The target was a DUF4911 domain-containing protein from Thermincola, possibly a single domain of it, with the sequence: MGRRYKGKFCNRIQPDMLGTGEVYYEVRVDTDKINFFTKILEAHERLAFVVQVDPARGTLGMLSTKSQEHELMQVLQSLPLKIEIL

The starting design was a helical minibinder of 91 residues: HESYERKYVRGMFLLLLLFEAVREGSPEAVRRFRKYMENFYGFSEKLRERFERESEAALEEGSKESARRTVRRLRRELEREYRLYRRRKAQ

This is the structural model for those sequences.
């Protein structure tokens, strides 16, 4: 989870790569909140996996499922930080 | 020919489906996981076989803790194989 990804990994997940019931979200948070955000997602790893982090831009790519999508959004809305869904 | 990024993404979704199957315990969730597993080829046959074997063991045990340990192990192996596969592409 703490690994850094370089290049276009986050930009390489396109809608045509997703099968039925698979979803992908990109979010932006303040750069000083990235570690806090990823630790929260680790506590909820059954809902989503963070698969890409661009710490310079504050963007994260997350994989989830359609069946867990609603609960994931509820968790994101509950967090005490600004999250922009891209 | 499936890109190595797509292989990585497929492996990650398979692990999310494993969590879902253990959490719900329903025949439908287990069937969805197993169907997805049949179409998962990984980066090597050894990785695919490990995914299948360990995922089925987690389903049989049926505990959230067992699934969590299994997913963490398999995710580490998937990410390791992904990095090695990327390096070979440069040959």
């Amino acid at each position: 989870m703490g690994r850094r990804y370089k290049g276009k990994f986050c930009n390489r997940i396109q809608p045509d790569m997703l099968g039925t019931g698979e979803v992908y979200y990109e979010v932006r948070v303040d750069t000083d909140k990235i570690n806090f955000f990823t630790k929260i997602l680790e506590a909820h790893e059954r809902l989503a996996f963070v698969v890409q982090v661009d710490p310079a831009r504050g963007t994260l790519g997350m994989l989830s499922t359609k069946s867990q999508e609603h609960e994931l959004m509820q968790v994101l809305q509950s967090l005490p930080l600004k999250i922009e869904i891209l | 020919h499936e890109s190595y990024e797509r292989k990585y993404v497929r492996g990650m979704f398979l692990l999310l489906l494993l969590f879902e199957a253990v959490r719900e315990g329903s025949p439908e969730a287990v069937r969805r996981f197993r169907k997805y597993m049949e179409n998962f080829y990984g980066f090597s046959e050894k990785l695919r076989e490990r995914f299948e074997r360990e995922s089925e063991a987690a389903l049989e045990e049926g505990s959230k803790e067992s699934a969590r340990r299994t997913v963490r192990r398999l995710r580490r192996e998937l990410e390791r194989e992904y990095r090695l596969y990327r390096r070979r592409k440069a040959q």

The site centred on target strand residues F49, V51 and L63, bordered by I13, M17, E22, E45, R46 and the stretch from S64 to Q68. Binder helix 1 laid M12, F13, L15, L16 and F19 across this surface, helix 2 supplied Y36, and helix 4 added V71, R72 and R75. All structures and binding effects described here were computed, and none was measured. Each mutant was built on and compared with the baseline, the best design up to that point.

The mutant combining R68Y and R83N in helix 4 was predicted to bind far more weakly. R68 had grazed target E45, whereas tyrosine made no steady contact, and the salt bridge from binder R72 to E45 disappeared. N83 merely brushed target K8. Removing positive charge near E45 may have been costly.

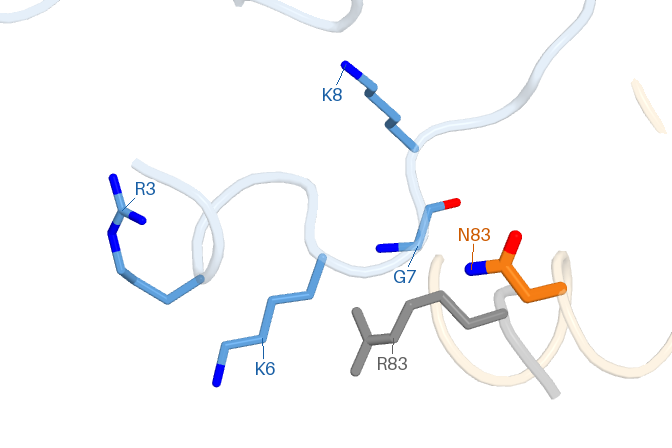
R83N near target K6, G7 and K8, with the old side chain in gray, the new one in orange and target residues in blue. The close-ups each come from a single predicted structure, whose polar contacts are dashed; a bond that most other predictions lack is treated as absent in the text.

With E5W and F19R in helix 1, computed binding went down sharply, and the binder could not be placed reliably. E5 had made no steady contact, but F19 had packed against target E45, R46 and F49. An arginine there may have been repelled by R46, although the bulky tryptophan could also have contributed.

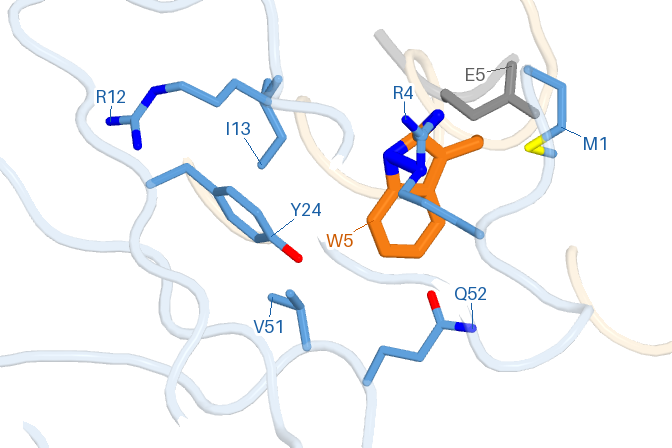
E5W near target R12, I13 and Q52.

L16A alone gave a much poorer predicted binder, with no dependable pose. L16 had sat at the centre of the interface, against target A48, F49, L63, S64 and T65. Alanine's methyl group was probably too small to fill that space.

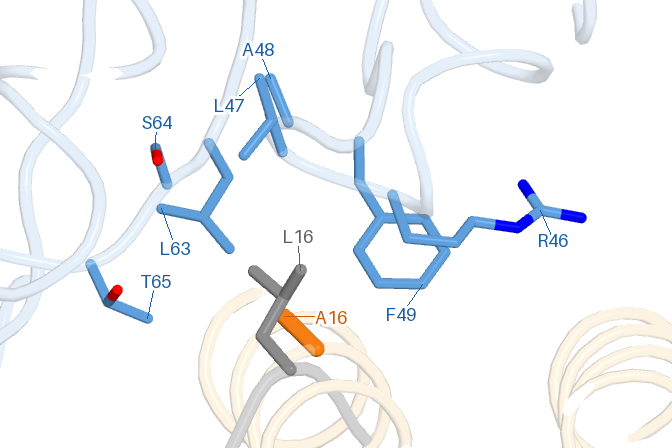
L16A among target A48, F49, L63 and T65.

Predicted binding was far weaker with R6W, V9L and F13V, and the binder's placement became uncertain. R6 had rested on target M17 and hydrogen-bonded to its backbone, V9 had grazed target I13, and F13 had covered target L18, E22 and L63. Losing the aromatic ring was a plausible cause, but the three effects could not be separated.

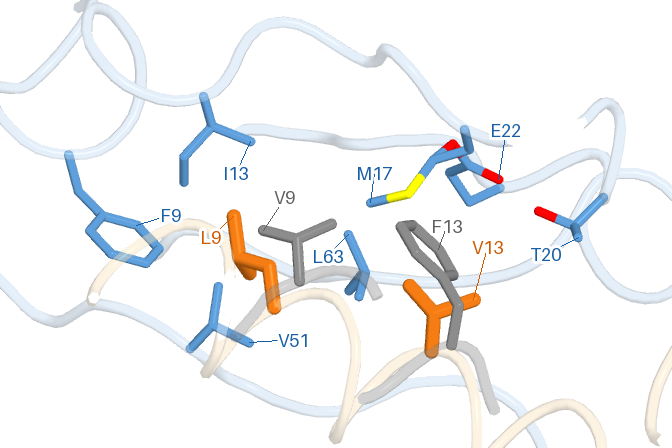
F13V and V9L near target I13, M17, E22 and L63.

R68Y by itself sent computed binding steeply down, so this substitution was damaging even without R83N. Only a glancing contact with target E45 was lost, which did not explain so large an effect.

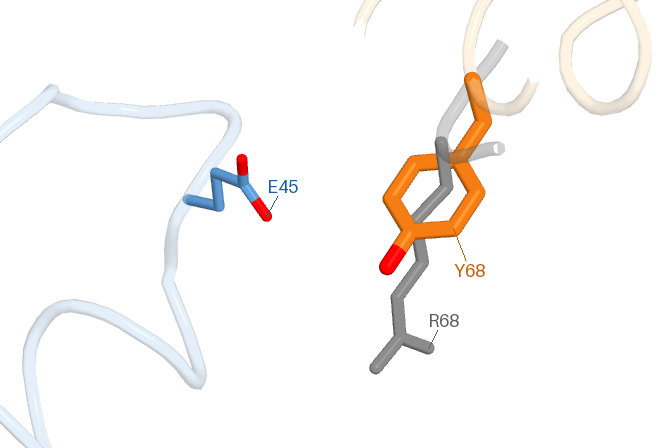
R68Y beside target E45.

The R6P and R83V mutant was a far poorer predicted binder and yielded no trustworthy complex. R83 had lacked a steady partner. Proline could not reproduce the hydrogen bond from R6 to the backbone of target M17, and may also have distorted the start of helix 1.

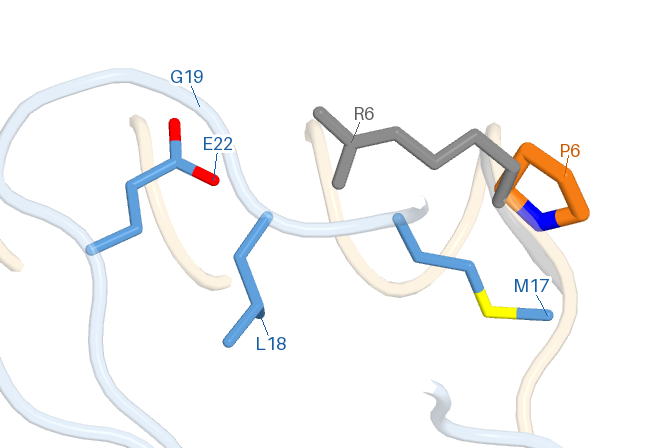
R6P near target M17, L18 and G19, with the mutant laid onto the baseline's pose.

Pairing L16V with F19L made predicted binding much weaker and left the pose unresolved. Both substitutions shrank side chains that had packed on target F49. Valine is shorter than leucine and less suited to helices, so it may have underfilled the central space as alanine seemed to, though F19L was not tested separately.

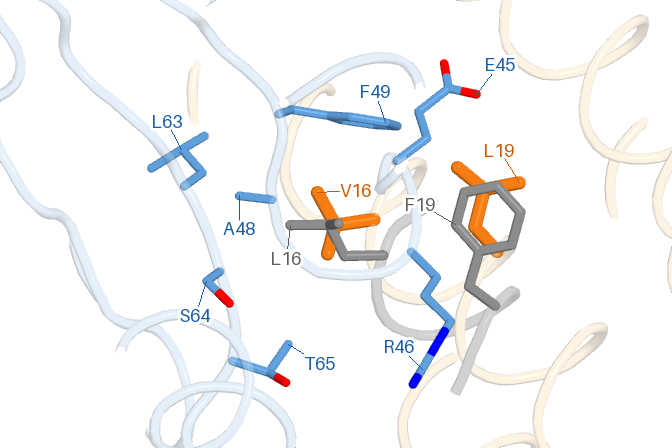
L16V and F19L near target R46, F49 and L63.

With R6F, E20Y and R83M, the design was predicted to bind much more weakly, and no convincing pose emerged. Aromatic rings replaced two hydrogen-bonding residues, R6 at the backbone of target M17 and E20 at target S67, while R83 had no steady contact to lose. Either ring might have fitted poorly at the rim of the site.

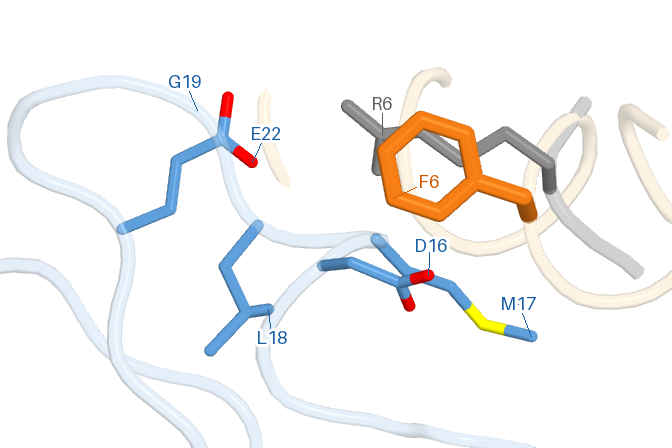
R6F near target D16, M17 and L18, superimposed on the baseline's pose.

F19Q left computed binding about the same. Glutamine gave up the packing on target F49, but stayed against target R46 and hydrogen-bonded to the backbone of target E45. The polar contact apparently compensated for the ring. The starting design remained the baseline.

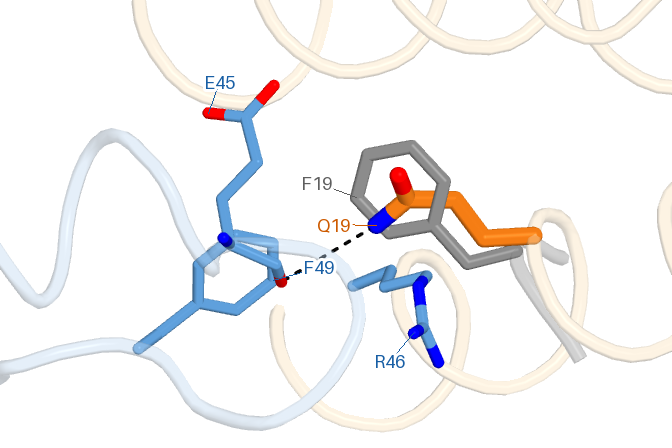
F19Q beside target E45, R46 and F49.

The E5M mutant was predicted to bind more tightly and became the baseline. Where glutamate had made no steady contact, methionine packed on target N11, I13 and M17, and binder M12 also reached target V51. A flexible, nonpolar side chain probably suited this patch by extending the buried surface.

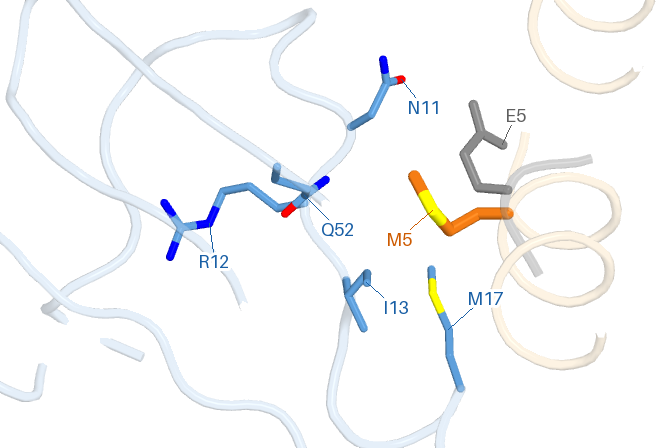
E5M near target N11, I13 and M17.

Adding L16F, R23L and R75Q drove computed binding far down, with no reliable placement. L16 had packed between target F49, L63, S64 and T65, and R75 had lain on F49 while hydrogen-bonding to the backbone of target V50. R23L removed a positive charge close to target R46. Any relief from that repulsion may have been outweighed by crowding at position 16 or by the shorter reach of Q75.

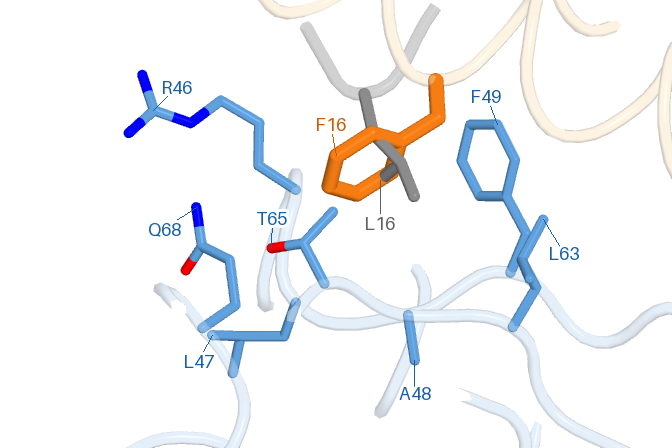
L16F among target F49, L63 and T65.

Predicted binding was essentially unchanged with E2R and R86L, and neither was kept. R2, in the binder's N-terminal loop, gained a salt bridge with target D16 and packed on target M17, while L86 lost the arginine's hydrogen bond to target N11. These peripheral changes may have cancelled, or each may have mattered little.

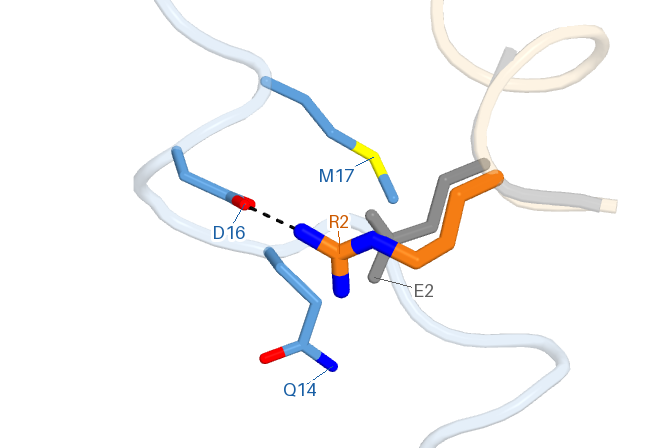
E2R near target Q14, D16 and M17.

F13N produced a much poorer predicted binder whose position was uncertain. In this baseline, F13 had packed on target E22, L63 and T65. A small polar amide probably could not cover that surface, a reading also consistent with the earlier mutant containing F13V.

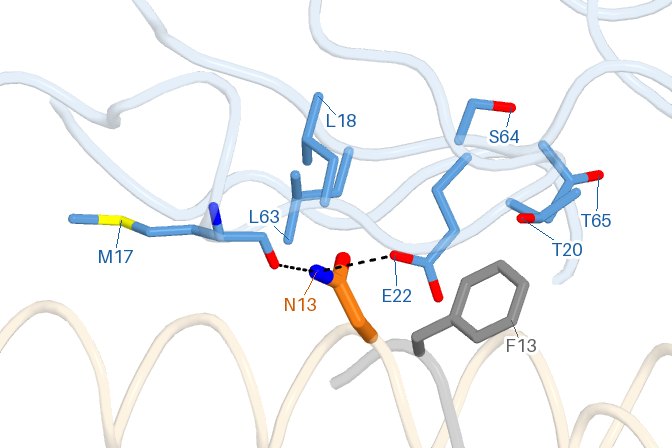
F13N near target E22, L63 and T65.

With R6Q and Y36K, computed binding went up, and both joined E5M in the baseline. Q6 still packed on target M17 but lost the arginine's hydrogen bond, here to the backbone of target D16, so that bond was evidently dispensable. In helix 2, K36 formed a salt bridge with target E22, which tyrosine had only brushed in the preceding baseline. Charge pairing was a plausible source of the gain, though neither substitution was isolated.

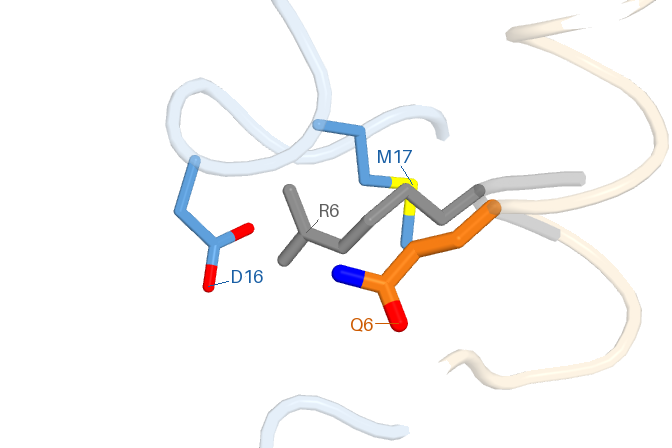
R6Q beside target D16 and M17.

Predicted binding was stronger with V9L, F19Q and R32E, and all three were carried forward. V9 had touched target I13 and M17, whereas the longer leucine packed on target I13, V51 and L63. Q19 again traded contact with target F49 for a hydrogen bond to the E45 backbone, and position 32 made no steady contact in either form. Binder R10 gained a salt bridge with target E22 and a hydrogen bond to the M17 backbone, while packing shifted around binder M5, M12 and F13. Since F19Q had been neutral earlier, L9 was a likely but unproven contributor, which suggested that the earlier mutant containing V9L had suffered from R6W or F13V.

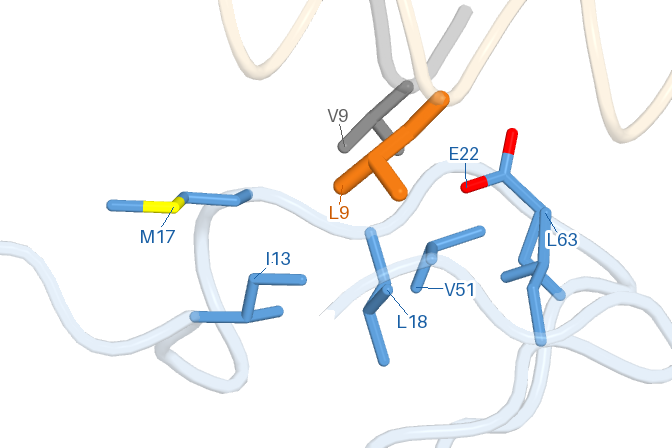
V9L among target I13, M17, V51 and L63.

E20W was predicted to bind more weakly and was not kept. Glutamate had hydrogen-bonded to target T65 and S67, while tryptophan only packed on target S67 and Q68. Contacts also shifted along helix 1, with binder L9 and M12 leaving target V51. These target hydroxyl groups seemed to prefer a carboxylate to a ring, in keeping with the earlier mutant containing E20Y.

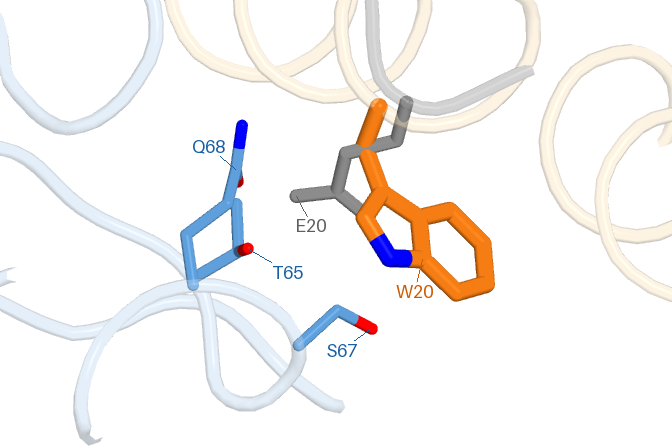
E20W beside target T65, S67 and Q68.

The best design overall carried E5M, R6Q, V9L, F19Q, R32E and Y36K. It was predicted to bind far more tightly than the starting design, with a confidently modelled interface, and had the sequence: HESYMQKYLRGMFLLLLLQEAVREGSPEAVREFRKKMENFYGFSEKLRERFERESEAALEEGSKESARRTVRRLRRELEREYRLYRRRKAQ

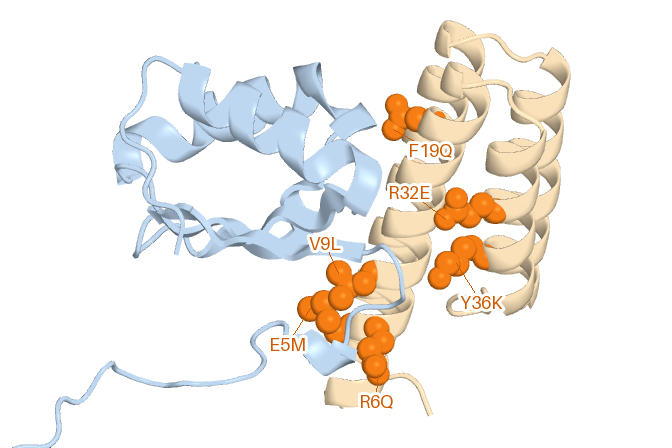
The final complex, with the target in pale blue, the binder in pale orange and side chains differing from the start as orange spheres.

The predictions favored a continuous nonpolar face on helix 1 over target I13, F49, V51 and L63. Leucine at binder position 16 and phenylalanine at 13 anchored it, flanked by Y8, M12 and L15, while methionine at 5 and probably leucine at 9 extended it. Around this face they favored polar partners: E20 for target T65 and S67, R10 for target E22, R72 for target E45, and R75 for the backbone of target V50. K36 fitted nearby, although in the final model it hydrogen-bonded to the backbone of target T20 instead of pairing with E22. Glutamine was accommodated at 6 and 19. The predictions disfavored smaller side chains at 13 or 16, tryptophan at 20 and tyrosine in place of R68. Less conclusively, because they appeared only in combinations, they also argued against phenylalanine at 16, arginine at 19, and proline or aromatic residues at 6.